The target is a EutP/PduV family GTP-binding protein from Enterococcaceae, possibly a single domain of it. Its binding site combines helices, a strand and neighboring loops, and the binder is a nanobody.

Target sequence: MKKRILIVGPNQKHNILIAEAIEHTNRPIRKVANISYTDETIIVPSAYLESPWMHKHIISLQQNASKVLFLVPIPSSKKTYPPNFAHVLRVPVIGVAIYETKENRIAQQQMAKKILEEIGCTTQQVFLDLDNEEIRVFAEKIR

Starting nanobody: QVQLQESGGGLVQAGGSLRLSCAASGNIFSRITMGWYRQAPGKEREFVAAIRRDGRANYADSVKGRFTISRDNAKNTVYLQMNSLKPEDTAVYYCASIALNYWGQGTQVTVSS

Modelled complex:
């Protein structure tokens, strides 16, 4: 049985958007308060990042995952991950910076890179616009 | 995998021009944003220009008005036209897709006084 991709991030709209691209289906994923399992993904509700017990929960969930995505909105309005959190996981973690503005601000990549490094995402870093086609290509690569 | 190959670098006098090219293998080129980055000795790699799949371009402030990025999706190629070159533009120039973390090998541009 193929393990799922675990999706973690402070913005639930981003979490669902990435999950829908990975699922490659026409059916929208509904927001729920609990951890969601789809065919290809495990979606952690964004509110869970605000609780210290969430860290233990994410660590436990990785047993069901082949890889983990740590989504980070750019610009970031608050810190939601513990420092070096990616280092406590044993499966691959991809740091995914997501530019929330409609304009592509590739010039802010240095700041985005610093944020990803603070949470421990140093080796696998991805920088996405909110462009449906670019997100789809990313999802195809990681699926 | 996508492979990126830069070309067009070289030695040029200040005030001169160069045109860089980046050829991409694979069939995803037209679907993604492409960019140019540069790294001078002893410095961190920095953003130069990017072009989205719809043709909109963004530039670093240091190159606006002098550099133009363009793309030819039929040829899977992105270009950087560099005019009014200055010695501070000396660097290795890289073609990249940062959404997919693909990077070329780099091409050297040297601008002499």
């Amino acid at each position: 049985m193929k393990k799922r991709i675990l999706i973690v991030g402070p913005n639930q709209k981003h979490n669902i958007l990435i999950a829908e691209a990975i699922e490659h289906t026409n059916r929208p994923i509904r927001k729920v308060a609990n951890i969601s399992y789809t065919d290809e993904t495990i979606i952690v509700p964004s509110a869970y990042l605000e609780s210290p017990w969430m860290h233990k929960h994410i660590i436990s969930l990785q047993q069901n995952a082949s890889k983990v995505l740590f989504l980070v909105p750019i610009p970031s309005s608050k810190k939601t991950y513990p420092p070096n959190f990616a280092h406590v996981l044993r499966v691959p973690v991809i740091g995914v910076a997501i530019y929330e503005t409609k304009e592509n601000r590739i010039a802010q990549q240095q700041m985005a890179k610093k944020i990803l490094e603070e949470i421990g995402c140093t080796t696998q870093q991805v920088f996405l616009d909110l462009d449906n086609e670019e997100i789809r290509v990313f999802a195809e690569k990681i699926r | 995998q996508v492979q990126l190959q830069e070309s067009g670098g070289g030695l040029v006098q200040a005030g001169g021009s160069l045109r860089l090219s980046c050829a991409a293998s694979g069939n995803i080129f037209s679907r993604i944003t492409m960019g140019w980055y540069r790294q001078a000795p002893g410095k961190e790699r920095e953003f130069v220009a990017a072009i989205r799949r719809d043709g909109r371009a963004n530039y670093a402030d240091s190159v606006k008005g002098r550099f133009t990025i363009s793309r030819d999706n039929a040829k899977n190629t992105v270009y950087l036209q560099m005019n009014s070159l200055k010695p501070e533009d000396t660097a290795v120039y890289y073609c990249a897709s940062i959404a997919l973390n693909y990077w070329g090998q780099g091409t050297q541009v040297t601008v002499s006084s």

Numbering runs sequentially along each chain, without an antibody scheme. The target offers nonpolar surface at Ile106, Val126, Phe127, Val137 and Phe138, and acidic groups at Asp131, Glu133, Glu134 and Glu140. All structures and changes in binding here are predictions, not measurements.

Each mutant is made from the template, the best design so far. Substituted residues belong to the binder, and the residues they touch belong to the target.

Problem: In CDR1, Arg31 forms salt bridges with Glu133 and Glu140. In CDR3, Ile98 rests on Phe127 and pairs with its backbone. What does R31Q/I98Y do?

Solution: It is predicted to be harmful. No reliable pose emerges, so the cause is uncertain, but neutral glutamine cannot keep the salt bridges.

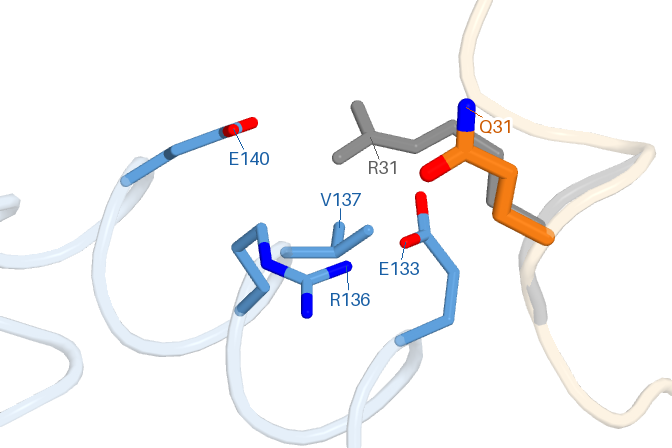
R31Q overlaid on the template pose near target Glu133 and Glu140, with the old side chain gray, the new one orange and target residues blue. Throughout, dashed lines are the polar contacts of just the one model drawn; only those that persist from model to model count as bonds in the text.

Problem: R31Y/N101Y puts aromatic rings in place of the salt-bridging Arg31 and of CDR3's Asn101, which only grazes Gln125. How does it compare?

Solution: The mutant scores below the template and cannot be placed with confidence. Both replacements of Arg31 remove its charge, a plausible shared cause, though neither is tested alone.

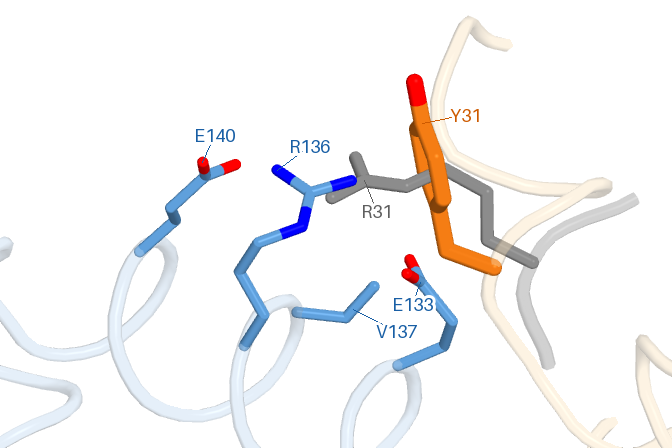
R31Y beside target Glu133, Val137 and Glu140.

Problem: In CDR3, Ala99 lies against Glu134, while Leu100 touches Val137, Phe138 and Lys141. What follows from A99S/L100F?

Solution: The pair is expected to help, and this mutant becomes the template. The pose shifts, and Ser99 takes over the backbone pairing with Phe127 from binder Ile98, adding hydrogen bonds to that backbone and to Glu134. Phe100 spreads across Val126, Leu128, Glu134, Val137 and Phe138. A small hydroxyl probably suits the polar groups and a broad ring the nonpolar patch, but their contributions cannot be separated.

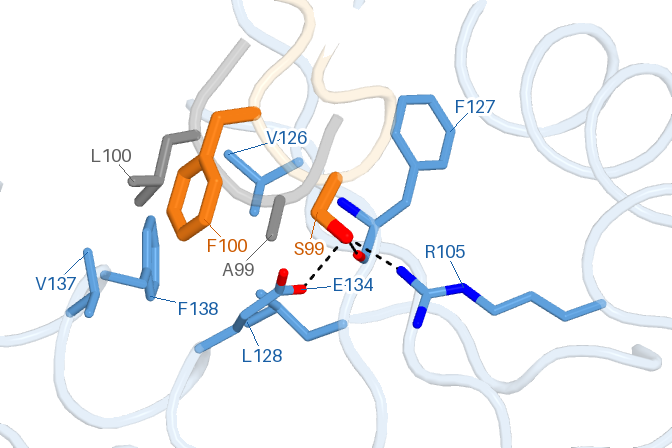
A99S/L100F among target Val126, Phe127, Glu134 and Phe138.

Problem: Arg31 pairs with two glutamates, Ser99 bonds to Phe127 and Glu134, and Phe100 covers the nonpolar patch. Where does R31H/S99G/F100I land?

Solution: It scores far below the template, with no dependable pose. Losing most of the charge, the hydroxyl and the phenyl ring may weaken several contacts at once.

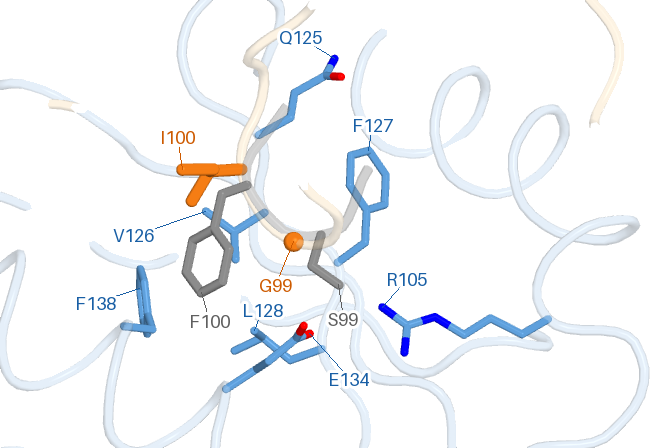
S99G/F100I overlaid on the template pose near target Phe127, Glu134 and Phe138.

Problem: In the current pose, Arg53 of CDR2 leans on Glu133, and Ile98 on Gln109. What about R53Y/I98L?

Solution: This is predicted to be helpful, and both substitutions carry forward. Tyr53 keeps the Glu133 contact, while Leu98 meets Arg105 and bonds to Gln109 through its backbone. Binder Arg52 gains a salt bridge with Asp131, and framework Tyr37 reaches Ile106. The new shapes may let neighboring residues settle more closely against the target.

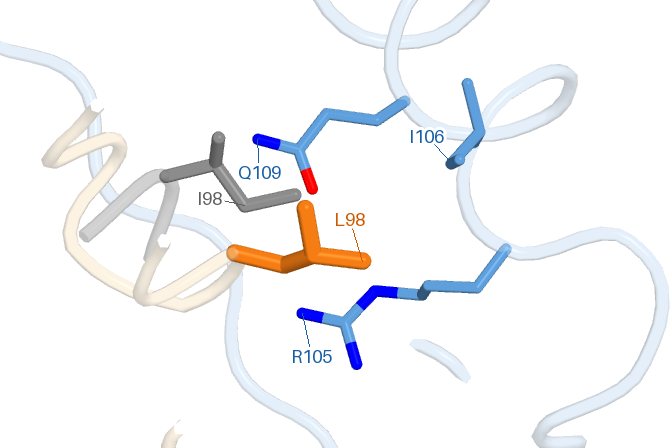
I98L beside target Arg105, Ile106 and Gln109.

Problem: Leu98 contacts Arg105 and Gln109, and Ser99 hydrogen-bonds to Arg105, Phe127 and Glu134. How does L98A/S99F fare?

Solution: It is expected to hurt badly, and its placement is uncertain. Phenylalanine cannot supply serine's side-chain hydrogen bonds, and alanine offers less packing surface, so either could be responsible.

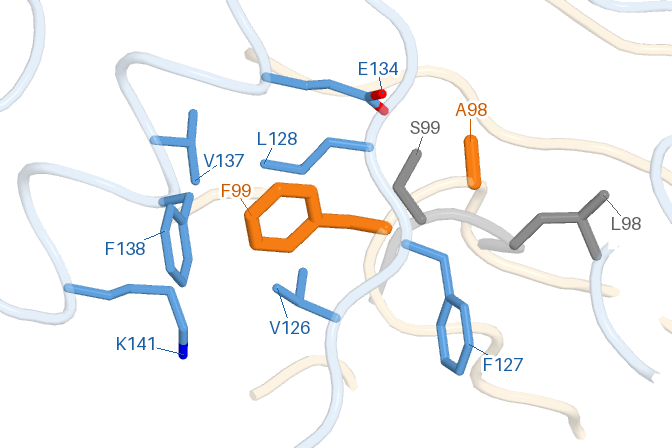
L98A/S99F overlaid on the template pose near target Phe127, Glu134 and Phe138.

Problem: Tyr53 touches Glu133, Ser99 bonds to the acidic Glu134, and Phe100 sits against Val126, Val137, Phe138 and Lys141. What is the effect of Y53Q/S99R/F100Y?

Solution: The mutant scores far below the template. Without a trustworthy pose, one can only suggest that arginine is too long despite its complementary charge, or that tyrosine's hydroxyl suits the nonpolar patch poorly.

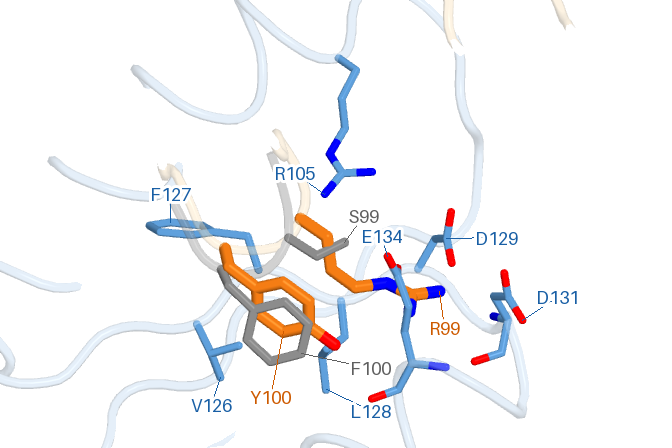
S99R/F100Y overlaid on the template pose near target Phe127, Asp131 and Glu134.

Problem: Ile28 of CDR1 touches Val137, Leu98 lies along Arg105, and Phe100 covers the patch around Phe138. What happens with I28Y/L98W/F100L?

Solution: The combination is predicted to be harmful. In a shifted pose, Tyr28 touches Val137 and Glu140, Trp98 bonds to Asp129, and Leu100 moves over to Arg105, Ile106 and Gln109. Binder Arg31 and Ile32 both lose Val137. The new contacts apparently do not repay the weaker hold on the patch.

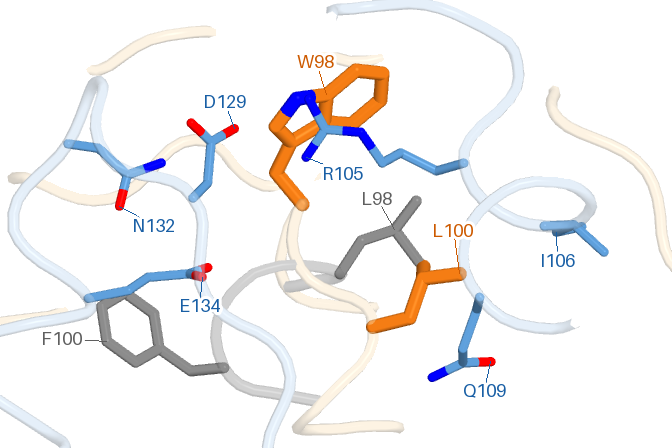
L98W/F100L near target Arg105, Gln109 and Asp129, with the template overlaid on the new pose.

Problem: In CDR2, Arg52 bridges to Asp131 but sits near the target's similarly charged Lys102, while Arg56 has no lasting contact. Does R52K/R56S matter?

Solution: It is predicted to be harmless, scoring about level with the template, which stays unchanged. Lys52 keeps both the salt bridge and the like-charge neighbor, and Ser56 remains unengaged. Binder Ile32 loses its Glu134 contact, but the preserved charge at 52 probably keeps the balance similar.

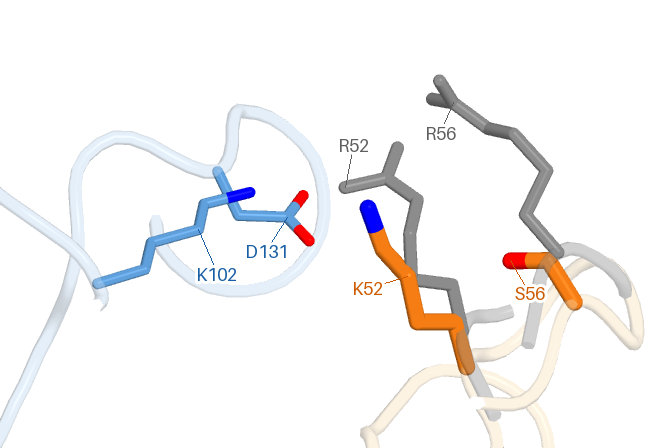
R52K/R56S with target Lys102 and Asp131.

Problem: Tyr53 rests on Glu133, Leu98 on Arg105, and Ser99 bonds to Arg105, Phe127 and Glu134. How does Y53R/L98S/S99M compare?

Solution: It is expected to hurt greatly. Arg53 gains a salt bridge with Asp131, and Met99 keeps the backbone pairing while touching Leu128 and Phe138. However, Ser98 hardly reaches the target, and the hydroxyl bonds at 99 are gone. Those losses seem to outweigh the gains.

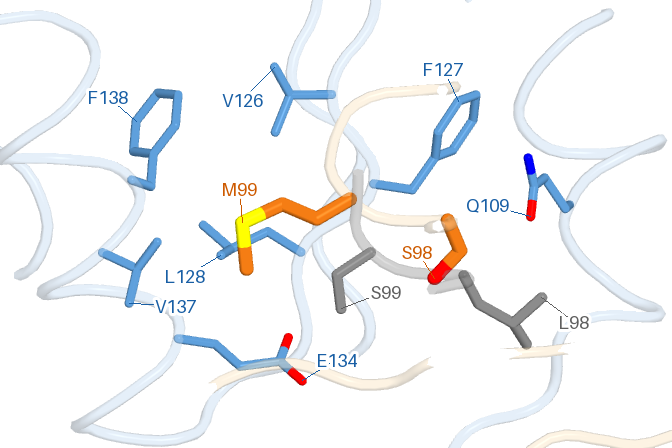
L98S/S99M near target Gln109, Phe127, Glu134 and Phe138.

Problem: Met34 of CDR1 and Arg56 make no consistent target contact, while Arg52 lies near Asp131 and Lys102. What does M34I/R52K/R56S do?

Solution: This mutant scores above the template and replaces it. Ile34 and Ser56 stay unengaged, and Lys52 remains near Lys102 without the salt bridge, so the contacts do not explain the gain. Because R52K/R56S alone is neutral, the comparison points to M34I, which may alter the nanobody's internal packing beneath CDR1.

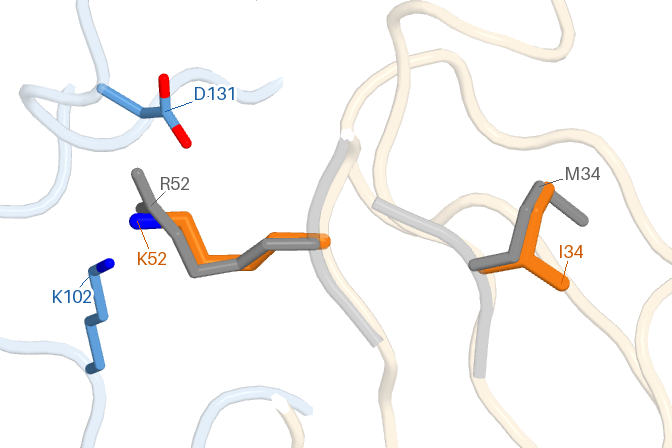
M34I/R52K with target Lys102 and Asp131.

Problem: Ile28, Ile32 and Phe100 all touch Val137, and Ile32 also meets Glu134. What comes of I28L/I32T/F100P?

Solution: It is predicted to be very harmful, leaving no convincing pose. Proline removes the aromatic surface and constrains the backbone, while threonine adds polarity, so the cluster around Val137 may come apart.

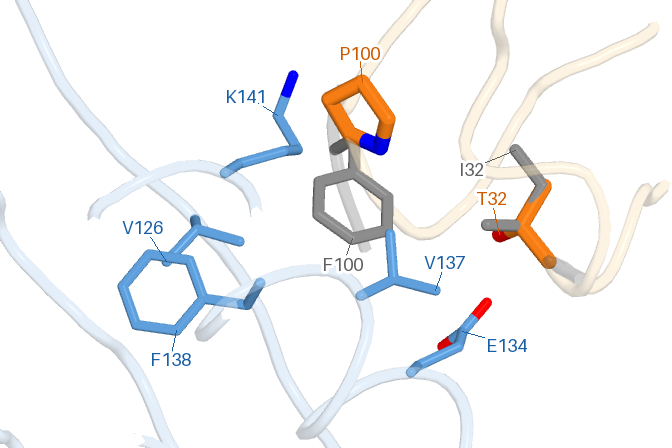
I32T/F100P overlaid on the template pose near target Glu134, Val137 and Phe138.

Problem: Thr33 of CDR1 bonds to Glu134 through its backbone, and Ser99 does so through its side chain. Where does T33K/S99Y land?

Solution: It scores far below the template. Lys33 bridges to Asp129 but approaches the target's positive Lys102 and Arg105. Tyr99 keeps the backbone pairing and extends to Val126 and Phe138, while binder Phe100 loses Val137. Charge repulsion and crowding are both plausible causes.

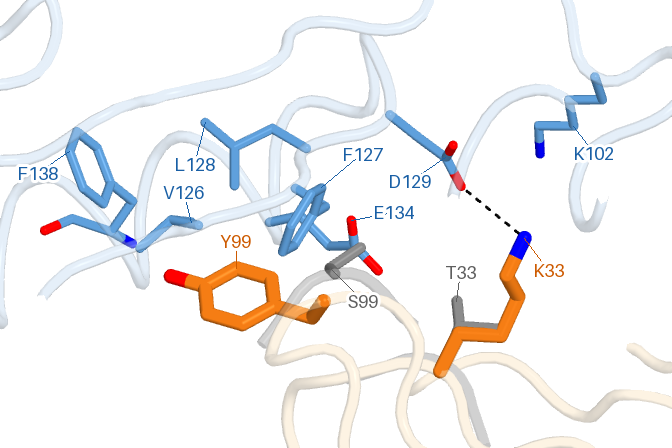
T33K/S99Y near target Lys102, Asp129, Glu134 and Phe138.

Problem: Ser99 bonds to Phe127 and Glu134, and Phe100 spans Val126, Val137, Phe138 and Lys141. What does restoring the starting residues with S99A/F100L do in this template?

Solution: The reversal is expected to hurt severely. The pose shifts, Ala99 merely rests on Glu134, and Leu100 keeps Val137 and Lys141 but misses Val126 and Phe138. This supports the value of serine and phenylalanine as a pair.

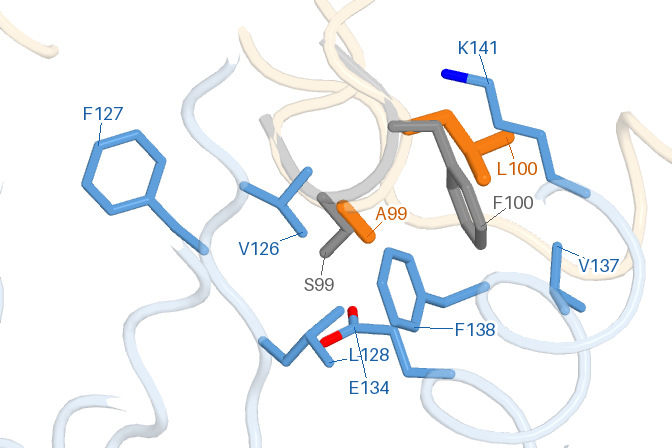
S99A/F100L near target Phe127, Glu134 and Val137, with the template overlaid on the new pose.

Problem: Ile28 and Ile32 both lie against Val137. How does I28L/I32N, confined to CDR1, fare?

Solution: It is predicted to be strongly harmful, and no pose is secure. Polar asparagine beside a nonpolar valine is a likely cause, although leucine's different branching could also matter.

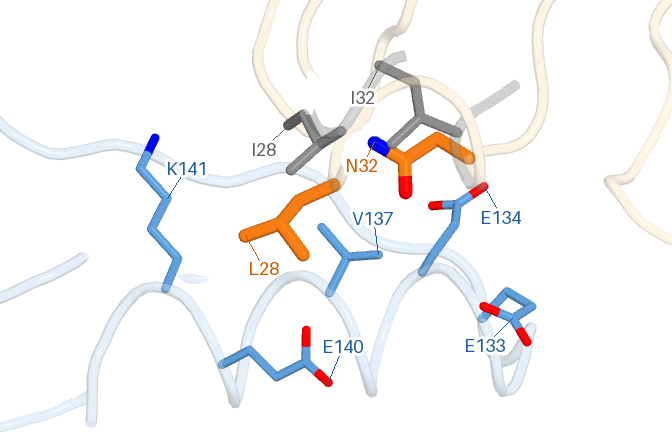
I28L/I32N near target Glu134, Val137 and Glu140.

Problem: Ile32 touches Glu134 and Val137, Tyr53 touches Glu133, and Ser99 bonds to Phe127 and Glu134. What about I32V/Y53F/S99W?

Solution: The mutant scores far below the template and cannot be positioned reliably. Tryptophan is the most drastic change and may be too bulky, but the two milder substitutions are not ruled out.

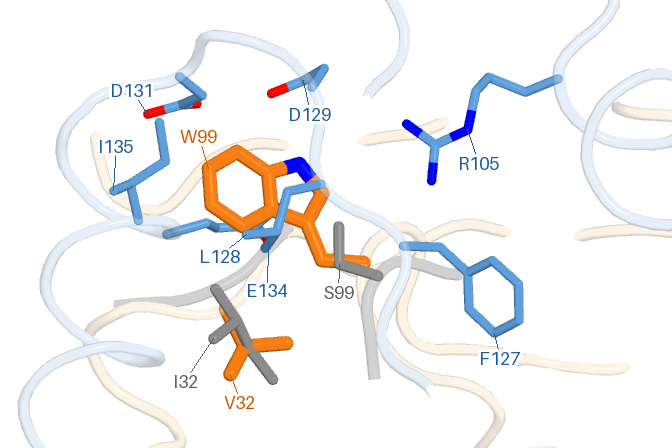
I32V/S99W overlaid on the template pose near target Phe127, Asp131 and Glu134.

The best design carries M34I/R52K/R53Y/R56S/I98L/A99S/L100F. It scores far above the starting nanobody, and its interface is modelled with moderate confidence.

Final nanobody: QVQLQESGGGLVQAGGSLRLSCAASGNIFSRITIGWYRQAPGKEREFVAAIKYDGSANYADSVKGRFTISRDNAKNTVYLQMNSLKPEDTAVYYCASLSFNYWGQGTQVTVSS

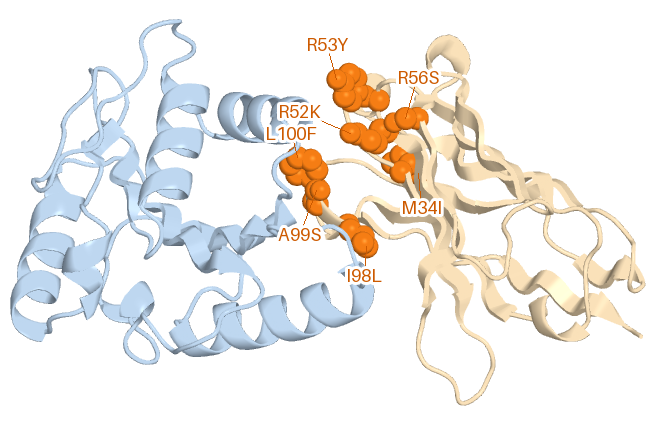
The final complex, with the target pale blue, the binder pale orange and side chains that differ from the start as orange spheres.

Against this target, the predictions favor an interface centered on CDR3. Leucine at 98 lies along target Arg105 and Ile106, a small serine at 99 hydrogen-bonds to Glu134 and the Phe127 backbone, and phenylalanine at 100 covers the patch of Val126, Val137 and Phe138. In CDR1, they favor keeping nonpolar Ile28 and Ile32 against Val137 and positive Arg31 by Glu133 and Glu140, with Ile34 perhaps giving indirect support. CDR2 accommodates tyrosine at 53 against Glu133 and either arginine or lysine at 52.

The predictions disfavor bulk or loss of the hydroxyl at 99, replacing the phenylalanine at 100, shrinking 98 or making it aromatic, polarity at 32, lost charge at 31, and lysine at 33 near the target's positive residues. Because every mutant combines substitutions, these preferences for individual positions remain inferences.